Scientist: The target is UPF0235 protein FGU64_12710: MSGPVRPRDDGIDVFVRLTPKSSIDALEGVAEAADGSTHLKARVRAVPEKGAANAALEKLLAKVLGVPLSTVNVVAGGTSRLKTIRITGDAATLAHAVGRLTLG

The starting binder is an antibody Fv: VH: QVQLVQSGAEVKKPGSSVKVSCKASGYTLSNSLMSWVRQAPGQGLEYLGYIILLIGFRNYNDKFKGRVTITADKSTSTAYMELSSLRSEDTAVYYCARMQLGSDEKVTDVWGQGTMVTVSS VL: DVVMTQSPLSLPVTLGQPASISCRSSQSLLHFDGINYLYWFQQRPGQSPRRLIYKASNRDSGVPDRFSGSGSGTDFTLKISRVEAEDVGVYYCMQGFQASFTFGQGTKLEIK

Here is the predicted structure of the unmutated complex.
């Protein structure tokens, strides 16, 4: 798996590098890691404590993708900057929507 | 001076496979959606699939699911479409096209010149 | 799949007169972000298609201003205010809302 989106039977997993305590809440495109894998970049205003940054990331993704907040969950990467976000729904529809947000 | 140049025409037997190449120049593949569309003689446009290299996502038209494979080689700026288990009704001109669906859709689309694939017994 | 239905399928027109092509989708193309993901393409005889209109109403660079797109949700229209000889060809609408794109059947515009 080399891209920032991994299809699942019940949705997608999205790999995000999160920068908390920023001046804005925003998705900032795609970055490549040294091993050739890629992830989305995001920043949120929220501080990186007590899950506030994770909750802000979930809210940001739900808003920009137009999906219910309850379908968006950080499932890995807890206190790490590199997060795995699970979004439930139709996988192809969700992946396409992520593509729309990241194409320049 | 953005261009998509496709591989040449092919004549194939039923049951075989064809792989059409689409070489991009004047831009990078990772900054767009590359789609494949075909047109049977005298017929309309039919979507096959696309790749968004930037996010590692591929989508295929369900009609062709299992027979179409779309890949890209970033180092050569070349996309590929392979159609397997060919049938006579797969005879068509096959196009690659850069389509822009992101926030900056002012970038015009670019289409390859088309590749005629003829499937005959 | 989203079904795209064009009308008319054949459109003979007198030079200099207006032309109008309708496109209906089987479901709304209006996304939460307020954008209709509906596109219009032109294919001149013997040529590859080219995009004319993106996001329902925006003209691509180099497209004459006699072309305009309108509509929202499920009903969309491409208009040509004054048809010129170079406008002969087949026009397709396409939805880019769902991952699996679908085209309308095409409208063949001819000079009568």

How does it sit on the target?

Colleague: Every structure and outcome here comes from a computational model, not an assay. H: and L: mark the binder's heavy and light chains, each numbered sequentially, and unprefixed residues are the target's.

The antibody gathers around the target's C-terminal helix. H:Tyr50 and the L:Gly96 backbone hydrogen-bond to His96, while L:His31, L:Tyr37 and the L:Phe97 backbone engage Arg100. Hydrophobic CDR-H2 side chains cover Pro4, Val5, Val30, Ala92, Ala95 and Leu103.

Scientist: What does H:N31Y+H:S32A+H:L101Y do, in CDR-H1 and CDR-H3?

Colleague: It is expected to reduce affinity. H:Asn31 and H:Ser32 originally graze Leu103, and H:Leu101 brushes His96 and Arg100. The mutant has no reliable placement; the tyrosines may crowd the interface, but no substitution is isolated.

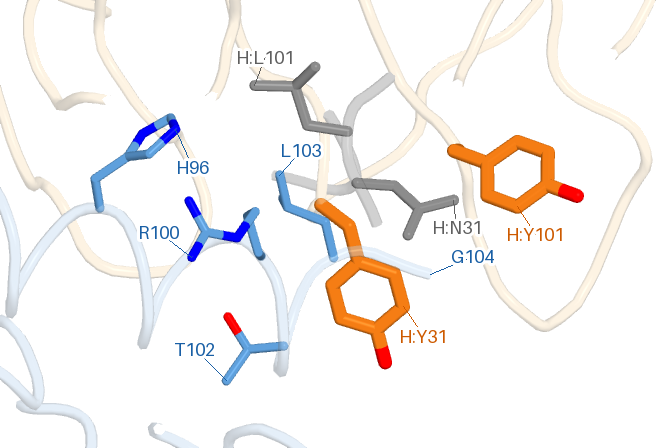
H:L101Y and H:N31Y are overlaid on the earlier pose near His96, Arg100 and Leu103, with old side chains gray, new ones orange and target residues blue. Here and below, any dashes link polar atoms that lie close in one sampled model; the text follows the consensus of the predictions, so the two can differ.

Scientist: And L:F32Q, in CDR-L1?

Colleague: That is computed to be unfavorable. The phenylalanine rests on Gly66 in a target loop, and losing that flat contact may be why the pose becomes uncertain in this background.

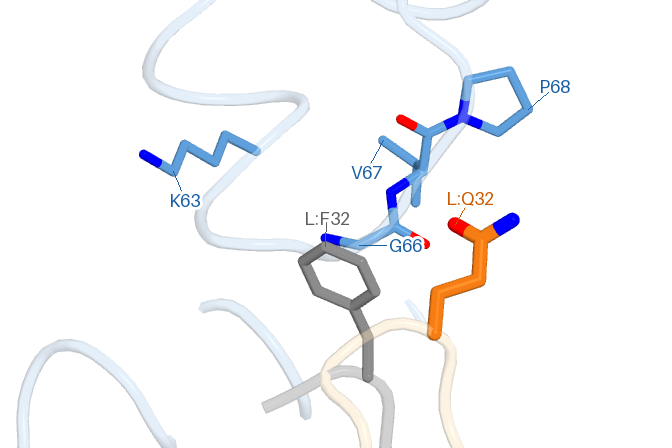
L:F32Q is shown with Lys63, Gly66, Val67 and Pro68.

Scientist: What about L:F101L, in CDR-L3?

Colleague: This mutant is more likely to bind, by the model, and becomes the template, the design that further substitutions build on. Phenylalanine presses against His96, whereas leucine only skims it. Perhaps the smaller side chain gives His96 room among its other partners.

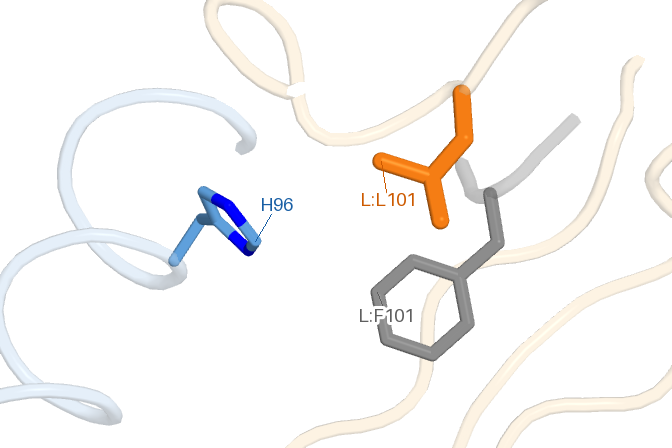
L:F101L is shown beside His96.

Scientist: How does H:I52P fare, in CDR-H2?

Colleague: It is expected to reduce affinity sharply. Isoleucine lies against Leu103, and with proline no dependable pose emerges. Proline probably sacrifices that packing and distorts the loop's backbone.

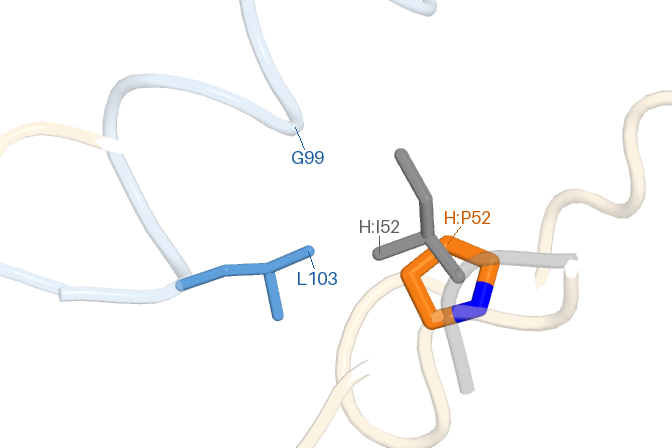
H:I52P appears with Gly99 and Leu103.

Scientist: And H:S103I+L:F32Q+L:Y37F, across CDR-H3 and CDR-L1?

Colleague: The combination is computed to be favorable and is the new template. H:Ile103 lightly meets Arg100 and Leu101, where serine had no stable contact. L:Gln32 trades the Gly66 packing for a hydrogen bond to the Lys63 backbone. L:Phe37 keeps a ring against Arg100, and L:Phe97 now packs there too. Since L:F32Q alone is unfavorable in the starting design, its effect may depend on context, or the other substitutions may outweigh it.

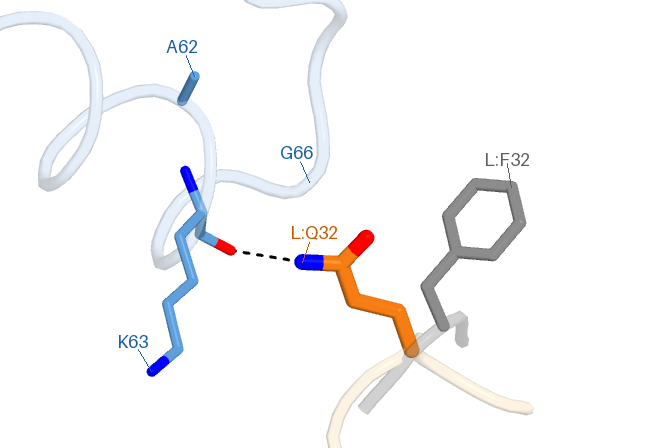
L:F32Q is shown near Ala62, Lys63 and Gly66, with the old binder overlaid on the new pose.

Scientist: What comes of H:L33V+L:Q32T+L:A99K, in CDR-H1, CDR-L1 and CDR-L3?

Colleague: Binding is far less likely, by the model, which cannot place this mutant reliably. The shorter valine and threonine may fail to reach Leu103 and the Lys63 backbone, respectively, and lysine may not fit where alanine meets His96.

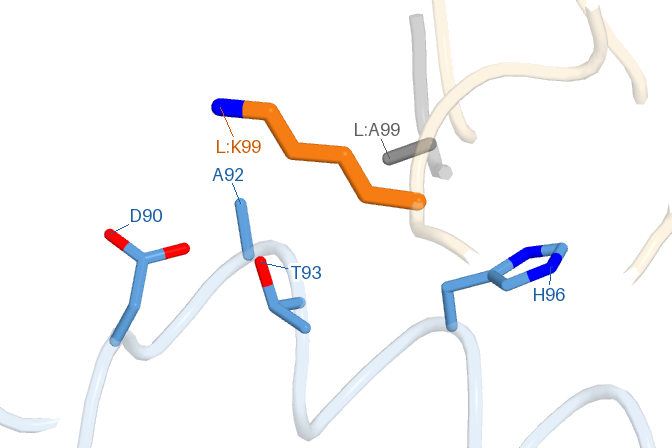
L:A99K appears with Asp90, Ala92, Thr93 and His96.

Scientist: And H:L33W+L:H31L, in CDR-H1 and CDR-L1?

Colleague: Predicted affinity is about the same, so the template stays. Tryptophan extends the Leu103 contact to His96, Gly99 and Arg100, while L:Leu31 grazes Arg100 as histidine did. However, the L:Gln32 bond to Lys63 and the L:Phe97 packing on Arg100 disappear, possibly cancelling the gain.

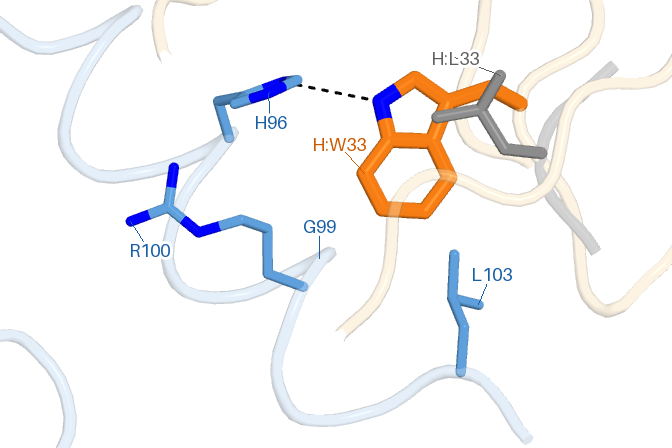
H:L33W is shown with His96, Gly99, Arg100 and Leu103.

Scientist: What does H:Y50T do, in CDR-H2?

Colleague: It is computed to be strongly unfavorable. Tyrosine both leans on His96 and hydrogen-bonds to it. Threonine has a hydroxyl too, but is probably too short for either role, and the pose becomes uncertain.

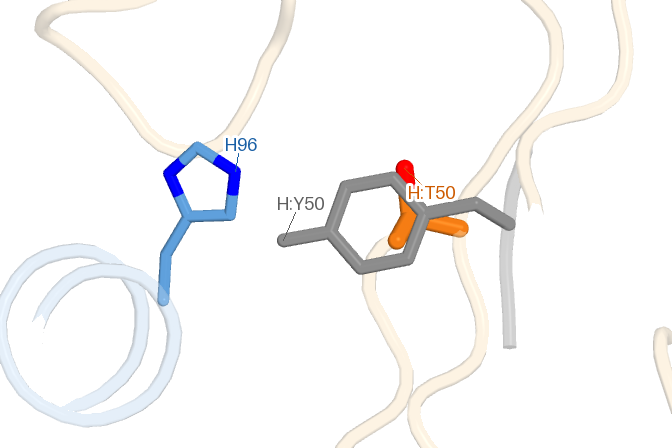
H:Y50T is shown beside His96.

Scientist: How about H:L54N+H:Q100H+L:L101E, in CDR-H2, CDR-H3 and CDR-L3?

Colleague: A large reduction in affinity is expected, with no trustworthy pose. In the template, H:Leu54 covers Val30 and Thr102, H:Gln100 hydrogen-bonds to the Gly104 backbone, and L:Leu101 skims His96. Making hydrophobic positions polar could be costly, as could losing that bond.

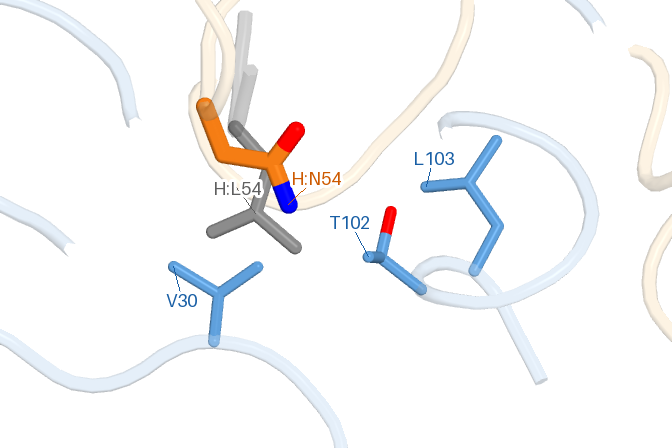
H:L54N appears with Val30, Thr102 and Leu103.

Scientist: And L:Q98S, in CDR-L3?

Colleague: By the model, it is less likely to bind. Glutamine lightly contacts Thr93 and His96, while serine reaches only His96, and neighboring L:Phe97 stops packing against Arg100. Side-chain length seems to matter here.

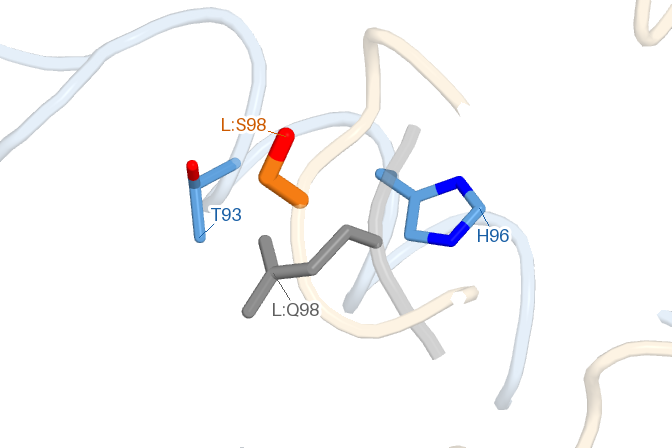
L:Q98S is shown with Thr93 and His96.

Scientist: What about H:T28S+H:D104N, in CDR-H1 and CDR-H3?

Colleague: The pair is expected to enhance affinity and joins the template. Neither new residue holds a target contact, although the aspartate had brushed Gly104. H:Ile103 now settles against Arg100, while H:Ile55 leaves Thr102. The benefit looks indirect and cannot be assigned to either substitution.

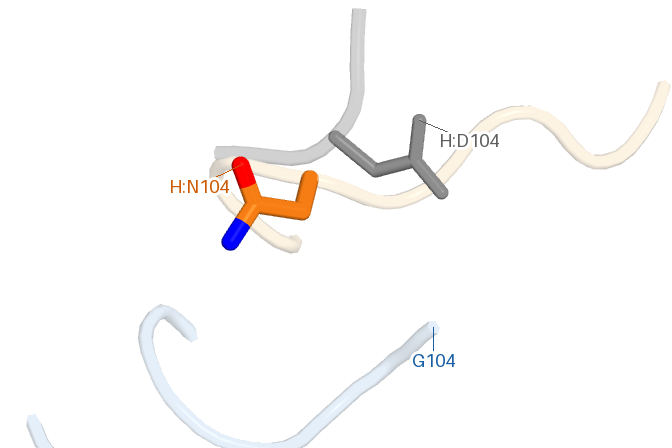
H:D104N is shown near Gly104.

Scientist: And H:L33I+H:E105I+L:F37Y, in CDR-H1, CDR-H3 and CDR-L1?

Colleague: That is computed to be highly unfavorable. In the template, H:Leu33 meets Leu103, H:Glu105 grazes Gly104, and L:Phe37 lies along Arg100. Without a reliable mutant pose, the contacts do not reveal which change hurts.

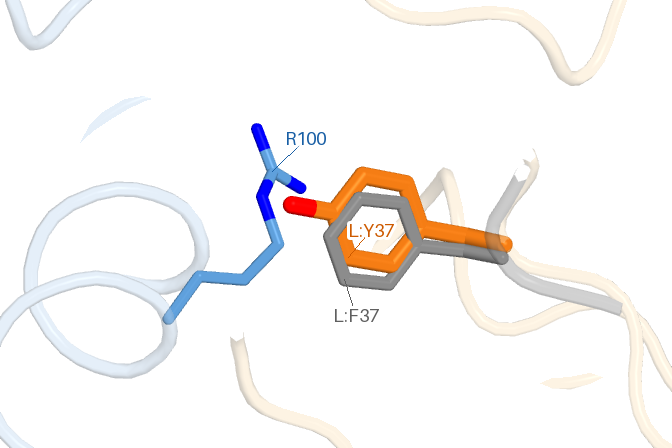
L:F37Y is overlaid on the earlier pose beside Arg100.

Scientist: What happens with H:V107G, in CDR-H3?

Colleague: It is expected to enhance affinity, and the template takes it up. Neither valine nor glycine makes steady target contact. Elsewhere, H:Leu54 gains packing on Leu103, and H:Ile55 forms a backbone-to-backbone hydrogen bond with Val5, in a target strand. Glycine may let the loops settle differently.

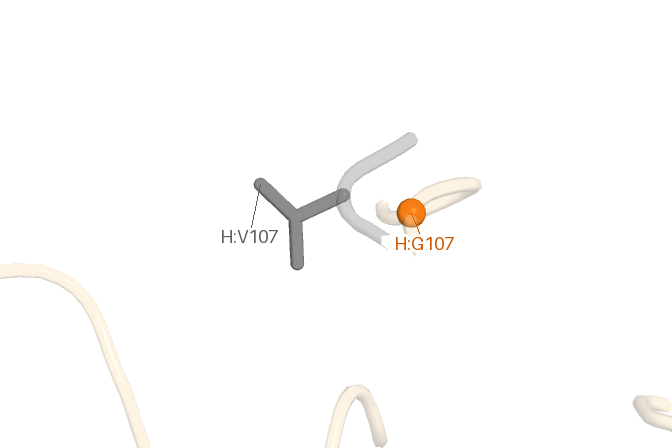
H:V107G is shown with no target residue close enough to draw.

Scientist: And H:L53V, in CDR-H2?

Colleague: It is computed to be roughly neutral and is not kept. Valine loses leucine's faint contact with Met1, which apparently contributes little.

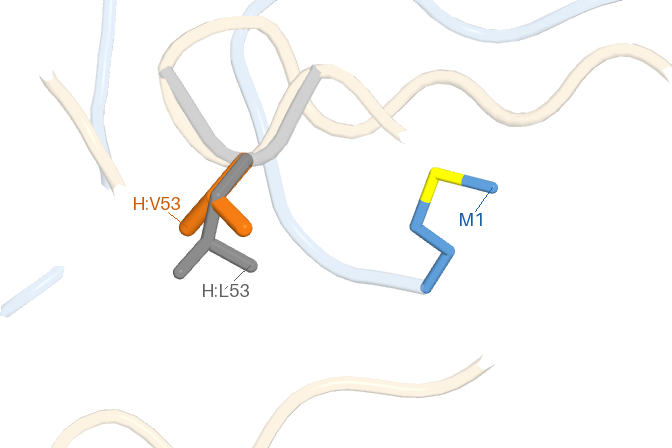
H:L53V is shown near Met1.

Scientist: How does H:G56I+H:E105W fare, in CDR-H2 and CDR-H3?

Colleague: This mutant is less likely to bind, by the model. Isoleucine packs against Ser2 and Gly3, which glycine only brushed, and tryptophan keeps glutamate's contact with Gly104 but not Leu103. The Val5 backbone bond goes, along with H:Leu54 on Leu103 and H:Phe57 on Pro7. The added bulk may displace CDR-H2.

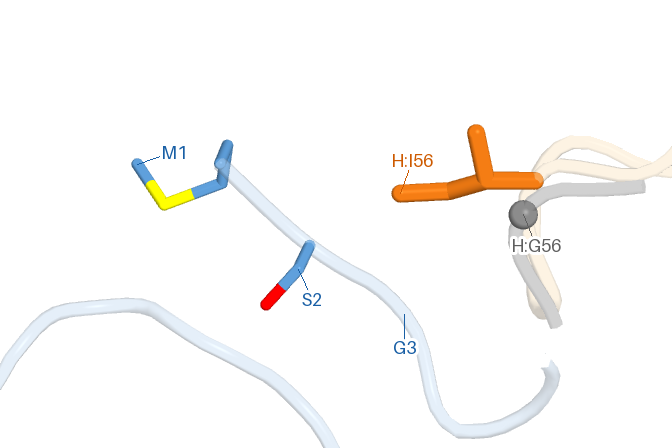
H:G56I appears with Met1, Ser2 and Gly3.

Scientist: What about H:N31D, in CDR-H1?

Colleague: Expected affinity hardly changes, and the template stands. Aspartate grazes Leu103 as asparagine does, and Gly104 as well, so this peripheral site seems to tolerate a charge.

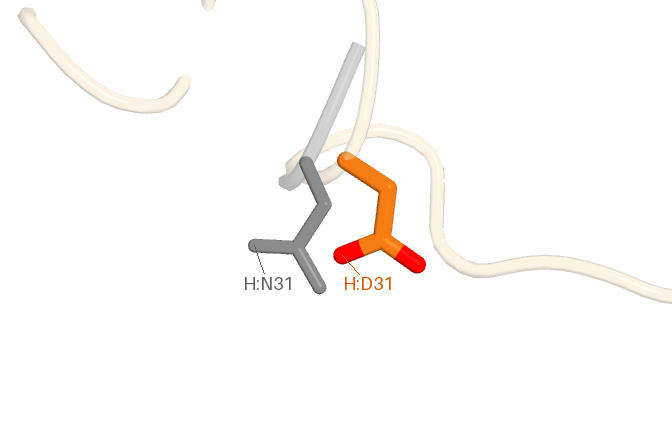
H:N31D is shown with no target residue drawn.

Scientist: What does H:I103W+H:E105K+L:Q98G do, in CDR-H3 and CDR-L3?

Colleague: It is expected to reduce affinity greatly. In the template, H:Ile103 rests on Arg100 and shares a backbone hydrogen bond with it, H:Glu105 lies against Leu103 and Gly104, and L:Gln98 hydrogen-bonds to Thr93. The mutant's placement is uncertain, so the bulky tryptophan, the reversed charge or the missing glutamine side chain could each be responsible.

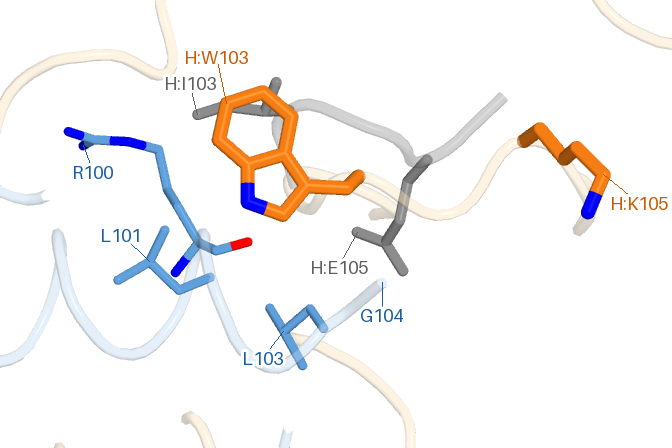
H:I103W and H:E105K appear with Arg100, Leu101, Leu103 and Gly104.

Scientist: And L:H31L alone, in CDR-L1?

Colleague: It is computed to be unfavorable. Both side chains only skim Arg100. H:Ile103 gains packing on Leu101, but L:Gln98 loses its hydrogen bond to Thr93, which may matter more. The neutral result alongside H:L33W suggests that the cost depends on the background.

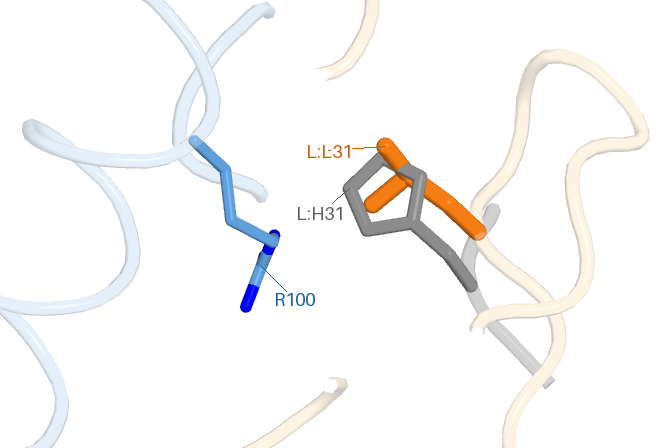
L:H31L is shown beside Arg100.

Scientist: Which design is best overall?

Colleague: The template carrying H:T28S+H:S103I+H:D104N+H:V107G+L:F32Q+L:Y37F+L:F101L. By the model, it is far more likely to bind than the starting design, and its interface is predicted with confidence. Its sequence is: VH: QVQLVQSGAEVKKPGSSVKVSCKASGYSLSNSLMSWVRQAPGQGLEYLGYIILLIGFRNYNDKFKGRVTITADKSTSTAYMELSSLRSEDTAVYYCARMQLGINEKGTDVWGQGTMVTVSS VL: DVVMTQSPLSLPVTLGQPASISCRSSQSLLHQDGINFLYWFQQRPGQSPRRLIYKASNRDSGVPDRFSGSGSGTDFTLKISRVEAEDVGVYYCMQGFQASLTFGQGTKLEIK

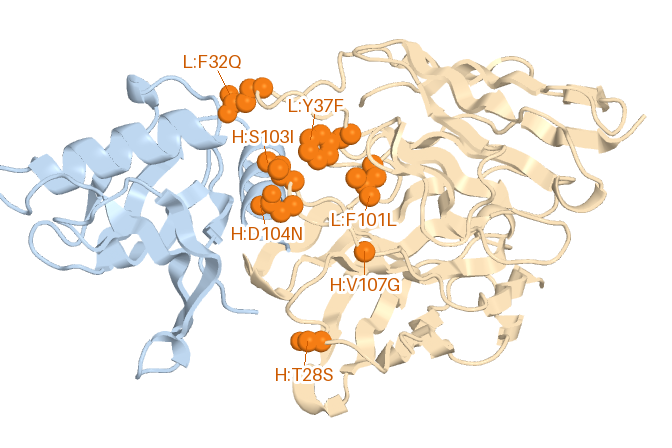
The whole final complex is shown with the target pale blue, the binder pale orange, and side chains that differ from the start as orange spheres.

Scientist: What does this target want from a binder?

Colleague: The predictions favor a close fit around His96 and Arg100. His96 takes the ring and hydroxyl of H:Tyr50, a bond from the L:Gly96 backbone and a small L:Ala99, with leucine preferred to phenylalanine at L:101. Arg100 sits against hydrophobic H:Ile103, L:Phe37 and L:Phe97. Nearby, glutamines at L:32 and L:98 reach the Lys63 backbone and Thr93.

They also favor a hydrophobic CDR-H2, with H:Ile52 and H:Leu54 on Leu103, H:Ile55 along Pro4 and Val5, and H:Phe57 over Ala92 and Ala95. Glycine at H:107 helps without a steady contact of its own.

They argue against proline at H:52, short side chains at H:50 and L:98, and leucine alone at L:31. Added bulk at H:56, new charges at L:99 or L:101, and replacing H:Glu105 also look risky, though that evidence comes only from combined substitutions.